User: How does a nanobody grip a site where greasy helix and strand side chains lie among charged residues, beside an acidic loop? The target is the KH type-2 domain of Staphylococcus aureus GTPase Era.

Target: TSEEIPHAIGVNVDRMVKESEDRVHIEATIYVERDSQKGIVIGKGGKKLKEVGKRARRDIEMLLGSKVYLELWVKVQR

Starting nanobody: QVQLVESGGGLVQAGGSLRLSCAASGYTSGIIGYGWFRQAPGKEREGVAAMFPSGGLTLYADSVKGRFTISRDKGKNTVYLQMDSLKPEDTATYYCAAVQQIGSDDFRRHWGQGTQVTVSS

Folding the sequences together gives this model.
Amino acid sequence: TSEEIPHAIGVNVDRMVKESEDRVHIEATIYVERDSQKGIVIGKGGKKLKEVGKRARRDIEMLLGSKVYLELWVKVQR
Amino acid sequence: QVQLVESGGGLVQAGGSLRLSCAASGYTSGIIGYGWFRQAPGKEREGVAAMFPSGGLTLYADSVKGRFTISRDKGKNTVYLQMDSLKPEDTATYYCAAVQQIGSDDFRRHWGQGTQVTVSS
């Protein structure tokens, strides 16, 4: 199995728009329980989140057969 | 070799429900994502739902969001599509797909043979 996002308690797709026959735009939010976990998921300079996004985009593209523009946000769930 | 076998299709009245199953067998190591696609006669195949077990991401086509739910049995290499509030426009052949990473830049997409879903008005 693939590597998990640490401390995430859920992921919500906020928006998914098919921009053309071969292009999809996705906005998604990763939820964590506490602010300290948010920092872990984002990583220094946002590097961890960028790596997560790159891997997720690649995986989605491979399954869908379309180019994907993926925007990720991290929020604390109250 | 990965083999995907769909089941659970059939004829159902509008407003009804069906649960599709997709059993993965063979060399399943490296599967990173599962999807359900559908194709009606004369139309292009379209994605319906997808899930990526690592990270918990699920995706749904706008036309089925809130009505269909993709899920997985962690121990059984089986993916499900629960289809509620079915409409005649959901009539199609439904295909299961899986993406397997077999090398750092080497991915393979596998398809099932499909199962027919027919929703009557």

Model: It has to cover the nonpolar surface without stranding polar groups away from water. All structures and outcomes here are model predictions, so experiments might differ. Numbering runs sequentially along each chain, without an antibody scheme, and the baseline means the best design so far.

User: Gain, loss or no change from Phe52Met + Leu57Phe?

Model: A large predicted loss. In the baseline's CDR2, Phe52 rests against target Asp59, Ile60 and Leu63, and Leu57 against target Ile60. The variant has no reliable pose, so contacts cannot explain the loss.

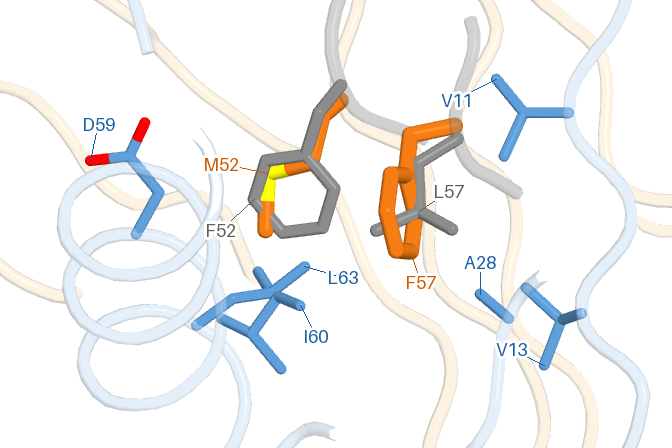
Phe52Met + Leu57Phe near target Val13, Asp59, Ile60 and Leu63, with old side chains gray, new ones orange and target residues blue. These views use one predicted model apiece and draw its polar contacts as dashes; the text counts only contacts that most of the models share.

User: Gly35Lys + Leu59Phe: keep or toss?

Model: Toss; predicted binding worsens sharply. Binder Gly35 grazes target Leu63, while binder Leu59 covers target Val13, Met16, Ile26 and Ile60. Larger side chains may crowd these spots, but the variant cannot be placed confidently.

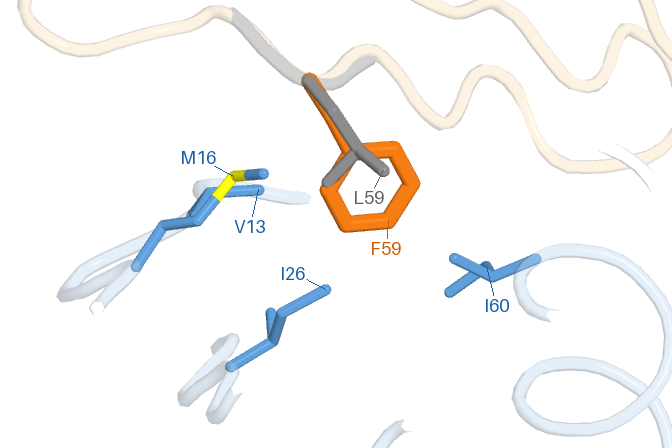
Leu59Phe overlaid on the earlier pose, near target Val13, Met16, Ile26 and Ile60.

User: Is Gly35Asn + Phe107Tyr stronger or weaker than the baseline?

Model: Weaker, as modelled. Phe107 in CDR3 lies against target Arg58 and Met62. With the new pose uncertain, neither substitution can be singled out.

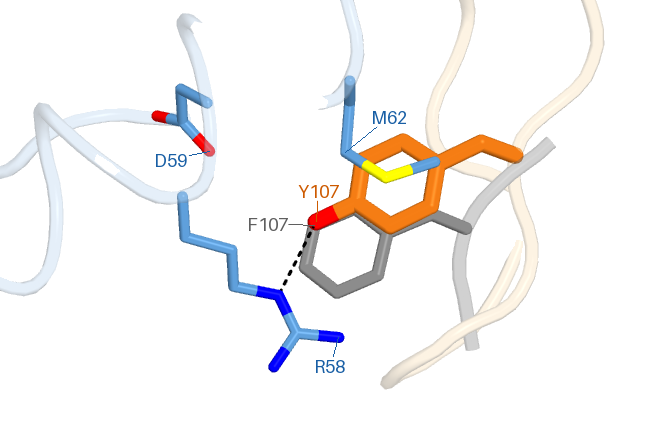
Phe107Tyr near target Arg58, Asp59 and Met62.

User: How does Phe52Asn + Val99Tyr look for binding?

Model: Very poor in the prediction. It removes the binder's Phe52 ring and enlarges CDR3's Val99, which meets target Met62 and Leu63. Lost nonpolar cover or crowding is plausible, though no dependable pose emerges.

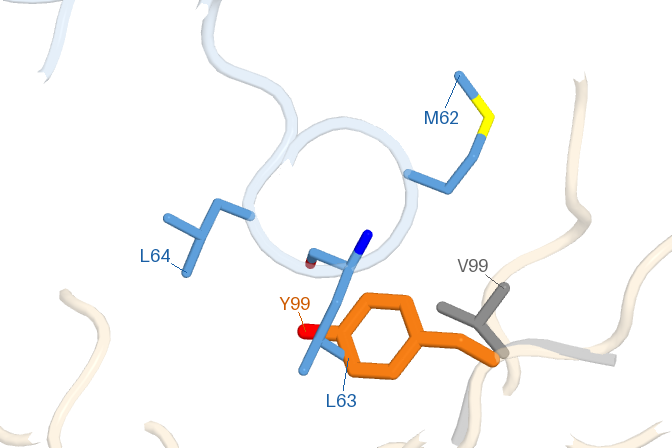
Val99Tyr overlaid on the earlier pose, near target Met62, Leu63 and Leu64.

User: Say whether Ile32Thr hurts or helps.

Model: It helps predicted binding and joins the baseline. Ile32 in CDR1 presses on target Asp59, whereas threonine only brushes it. A smaller, polar neighbor probably suits that carboxylate, even though binder Leu59 loses target Ile60.

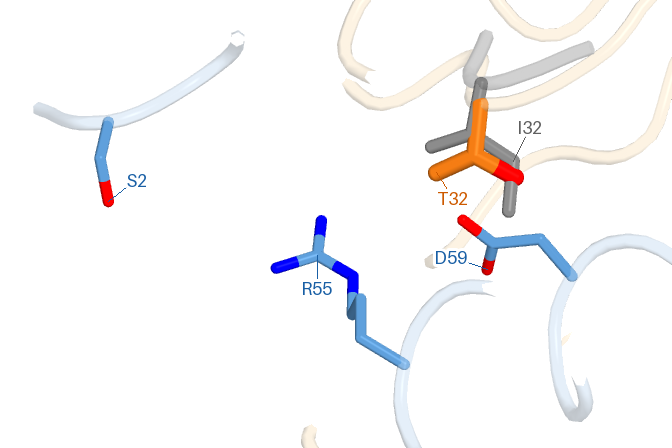
Ile32Thr near target Ser2, Arg55 and Asp59.

User: True or false: Gly56Glu + Gln101Ile would outperform the baseline.

Model: False, it is expected to underperform. Binder position 56 skims target Val11 either way. In CDR3, position 101 trades a glancing contact with target Arg58 for packing on Met62, while binder Phe107 loses Arg58. Binder Leu59 regains target Ile60, so the contacts give no clear cause.

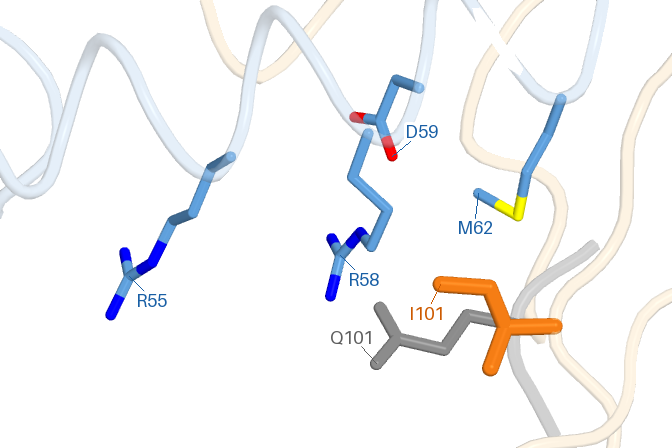
Gln101Ile near target Arg58 and Met62.

User: Gain, loss or no change from Tyr34Gln + Gly55Met?

Model: A predicted gain, and both carry forward. Binder position 34 hardly reaches target Leu63 before or after. CDR2's Gly55 only skirts target Ile5 and Val11, but methionine nestles against Ile5, Ala56 and Leu72, plausibly filling a nonpolar recess. Target Glu3 also gains a backbone hydrogen bond with binder Pro53 and a salt bridge with binder Arg72. The pairing leaves individual credit open.

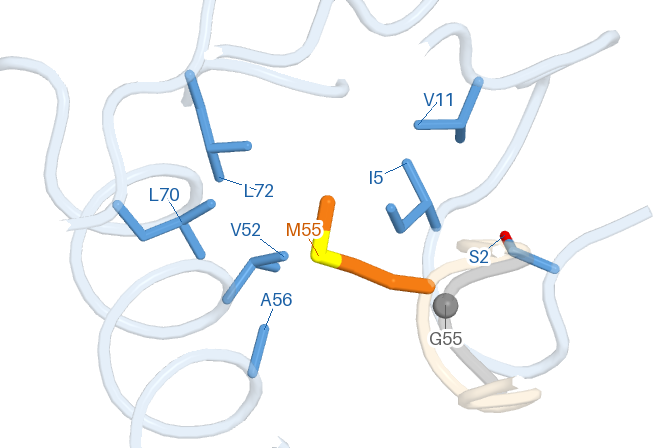
Gly55Met near target Ile5, Ala56 and Leu72.

User: Phe52Leu + Val99Ile: keep or toss?

Model: Toss; computed binding falls steeply. Binder Leu52 keeps target Asp59 and Ile60 and adds Ala56, but loses Leu63. Binder Ile99 retains valine's partners. Binder Pro53 also loses its bond to target Glu3, suggesting that CDR2 sits differently.

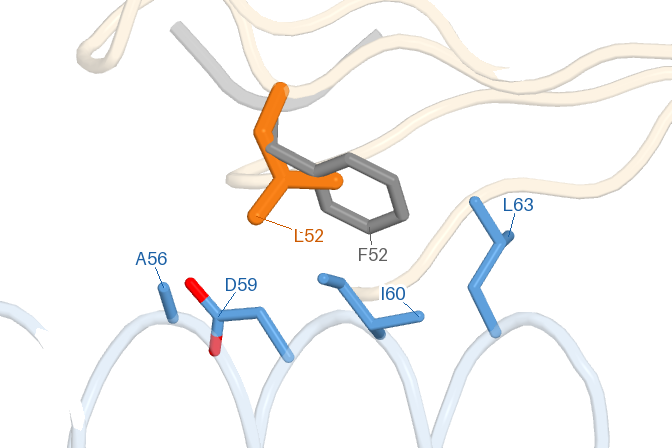
Phe52Leu near target Ala56, Asp59, Ile60 and Leu63.

User: Is Gly35Leu + Arg109Leu stronger or weaker than the baseline?

Model: Far weaker, by prediction, with no trustworthy pose. In the baseline, binder Gly35 lightly touches target Leu63, and CDR3's Arg109 skims target Met62 through Gly65. Lysine, asparagine and leucine at 35 all accompany uncertain poses, suggesting little room there, although none appears alone.

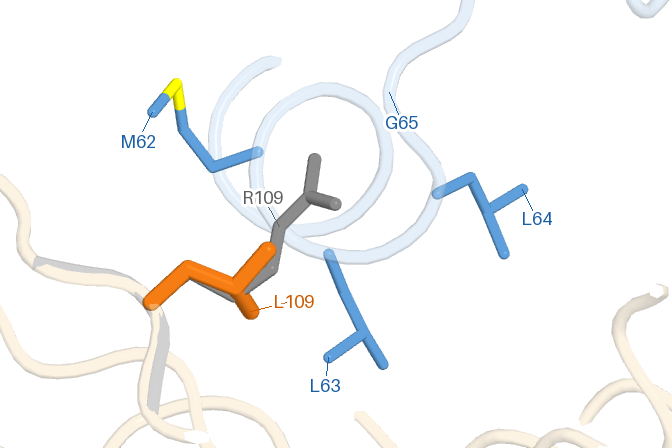
Arg109Leu overlaid on the earlier pose, near target Met62 through Gly65.

User: How does Pro53Phe + Phe107Lys look for binding?

Model: Promising: predicted binding improves, and both enter the baseline. Binder Phe53 keeps the backbone bond to target Glu3, without proline's packing. Binder Lys107 lies along target Arg58 and Met62 as phenylalanine does, and adds a salt bridge to Asp59. A hydrocarbon stem with a charged tip seems suited to this mixed surface, though either substitution could contribute.

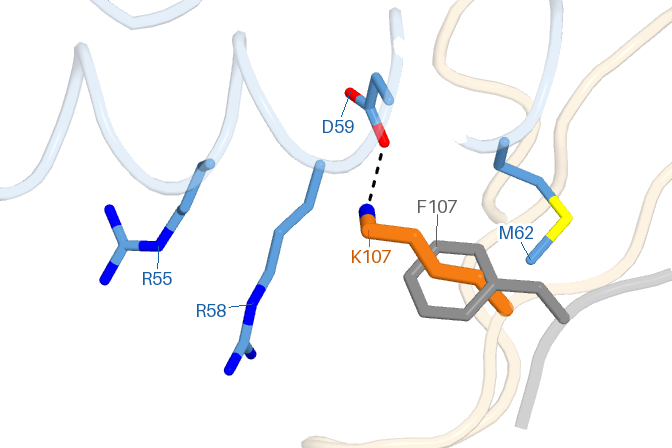
Phe107Lys near target Arg58, Asp59 and Met62.

User: Say whether Leu59Phe + Arg109Ile hurts or helps.

Model: It hurts badly in the model. Binder Phe59 extends beyond target Met16 and Ile26 to Val13, Ile60 and Leu64. However, binder Ile109, though touching target Met62, cannot replace arginine's hydrogen bonds to the Met62 and Leu63 backbone. CDR2's bonds to target Ser2 and Glu3 vanish too, and the extra packing apparently cannot compensate.

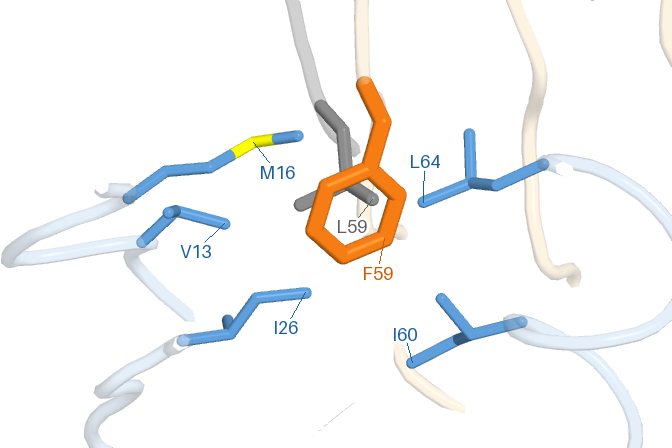
Leu59Phe near target Val13, Met16, Ile26, Ile60 and Leu64.

User: True or false: Met55Gly would outperform the baseline.

Model: False, it is predicted to fall far short. Packing against target Ile5, Ile30, Ala56 and Leu72 dwindles to faint contact with Ile5 and Val11. Binder Phe53 and Ser54 also lose backbone bonds to the target's acidic loop. This reversal isolates methionine's value and suggests that it anchors its neighbors.

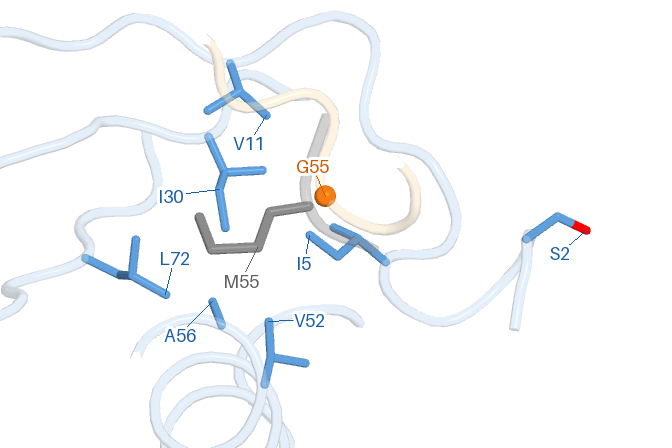
Met55Gly near target Ile5, Ile30, Ala56 and Leu72.

User: Gain, loss or no change from Ala97Asn?

Model: A large computed loss. At the base of CDR3, alanine scarcely meets target Leu63, while asparagine presses on it and hydrogen-bonds to its backbone. Yet CDR2 loses bonds to target Ser2 and Glu3, so the added bulk may shift the whole binder.

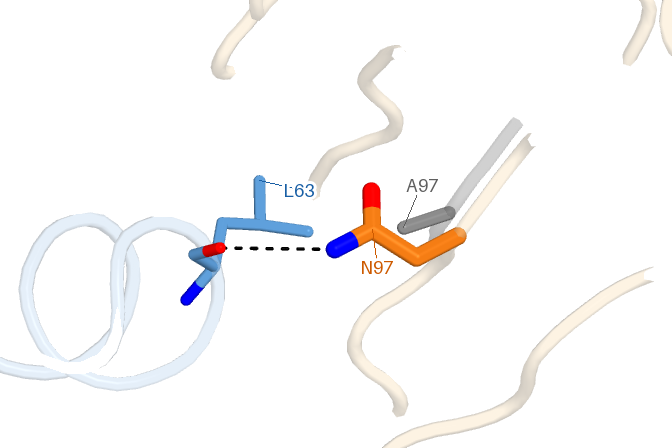
Ala97Asn beside target Leu63.

User: Phe53Arg + Arg109Pro: keep or toss?

Model: Toss; modelled binding worsens. Binder Arg53 loses the backbone bond to target Glu3, and neighboring Ser54 loses its bonds to that loop. Binder Pro109 merely brushes target Met62 and cannot donate hydrogen bonds. Both losses probably matter.

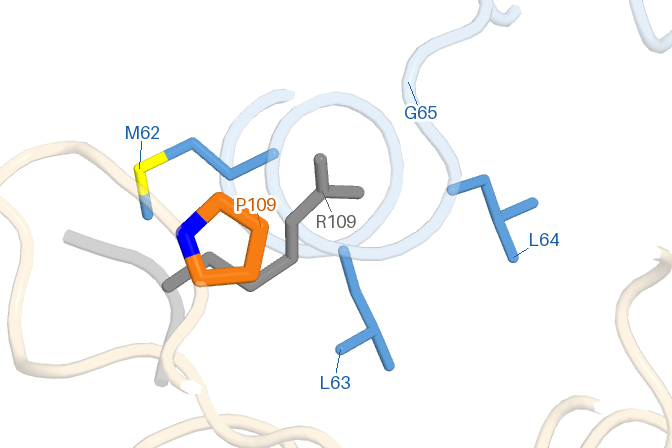
Arg109Pro near target Met62 and Leu63.

User: Is Met55His stronger or weaker than the baseline?

Model: Much weaker, as predicted. Of methionine's partners, histidine keeps only target Ala56, and the backbone bonds and binder Arg72's salt bridge to target Glu3 disappear. A rigid, polar ring seems unable to reach where flexible methionine does.

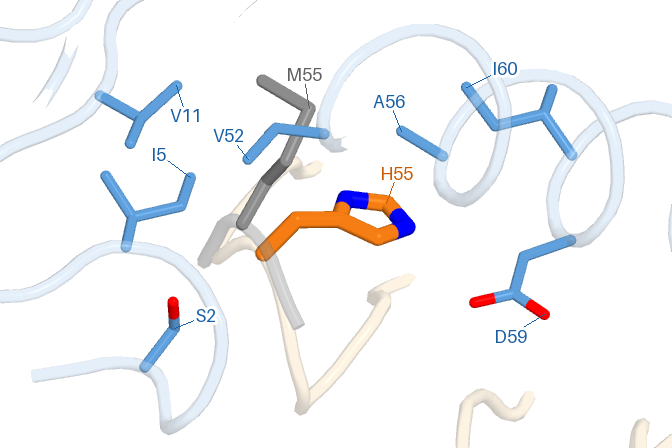
Met55His near target Ile5, Val11 and Ala56.

User: How does Met55Gly + Lys107Pro look for binding?

Model: Poor; expected binding deteriorates greatly. Binder Gly55 again gives up the nonpolar recess, and CDR2 loses bonds to target Ser2 and Glu3. Binder Pro107 keeps target Arg58 and Met62 but forfeits the Asp59 salt bridge. Met55Gly alone is already very costly, so proline's share is unclear.

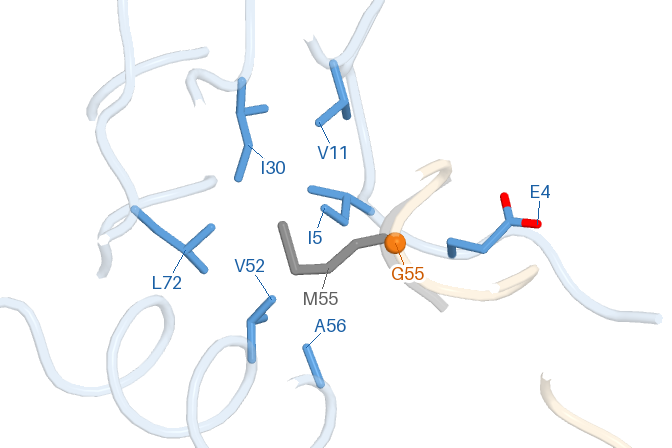
Met55Gly near target Glu4, Ile5, Ala56 and Leu72.

User: Say whether Gly56Asn + Leu59Phe hurts or helps.

Model: It hurts predicted binding severely. Binder Gly56 grazes target Ser2 and Val11, while asparagine finds no steady partner. Binder Phe59 adds target Val13 and Ile60, but CDR2's backbone bonds to target Glu3 and Glu4 break. Again, broader packing may come at the expense of loop alignment.

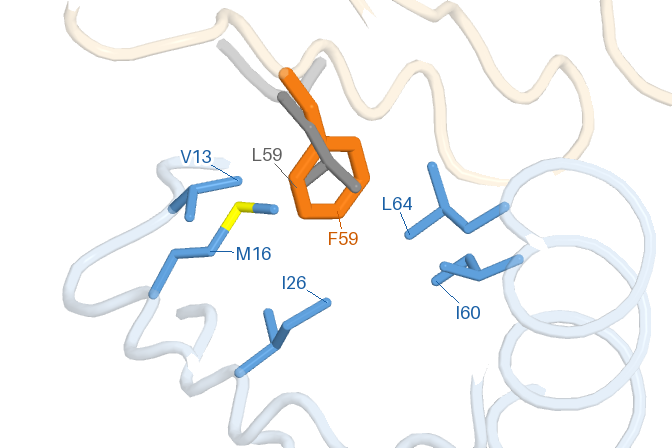
Leu59Phe near target Val13, Met16, Ile26 and Ile60.

User: Which design comes out best overall?

Model: The one carrying Ile32Thr + Tyr34Gln + Pro53Phe + Gly55Met + Phe107Lys. It is predicted to bind far better than the start, with a confidently modelled interface.

Final nanobody: QVQLVESGGGLVQAGGSLRLSCAASGYTSGITGQGWFRQAPGKEREGVAAMFFSMGLTLYADSVKGRFTISRDKGKNTVYLQMDSLKPEDTATYYCAAVQQIGSDDKRRHWGQGTQVTVSS

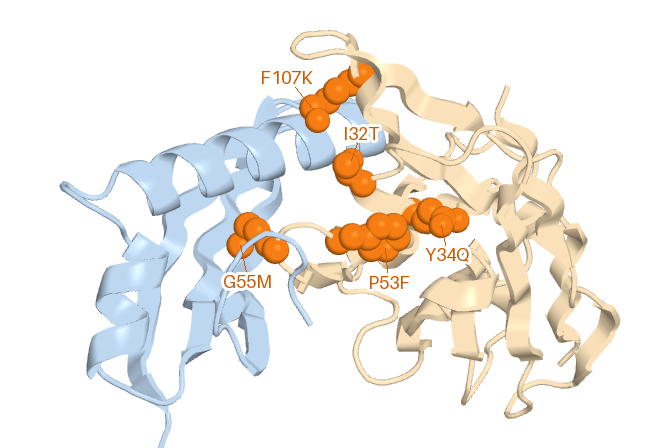
The final complex, with the target pale blue, the binder pale orange and side chains that differ from the start as orange spheres.

User: What does this target want from a binder?

Model: The predictions favor a nonpolar center with polar partners around it. The clearest preference is flexible, hydrophobic methionine at binder position 55. It appears to support the backbone bonds from binder Phe53 and Ser54 to the target's Ser2 to Glu4 loop, where framework Arg72 and Lys74 pair with Glu3. Binder Phe37, Phe52 and Val99 cover the target helix, while binder Leu57 and Leu59 reach the strands.

Around that center, the favored binder offers small, polar Thr32 and cationic Lys107 to target Asp59, acidic Asp105 to target Arg58, and hydrogen-bonding Arg109 to the backbone of target Met62 and Leu63.

On the binder, the predictions disfavor glycine or histidine at 55 and asparagine at 97. Less certainly, since these changes come only in pairs, they disfavor enlarging Gly35, Gly56 or Leu59 and replacing Phe52 or Arg109. Above all, they favor keeping CDR2's backbone bonds to the acidic loop over adding contacts elsewhere.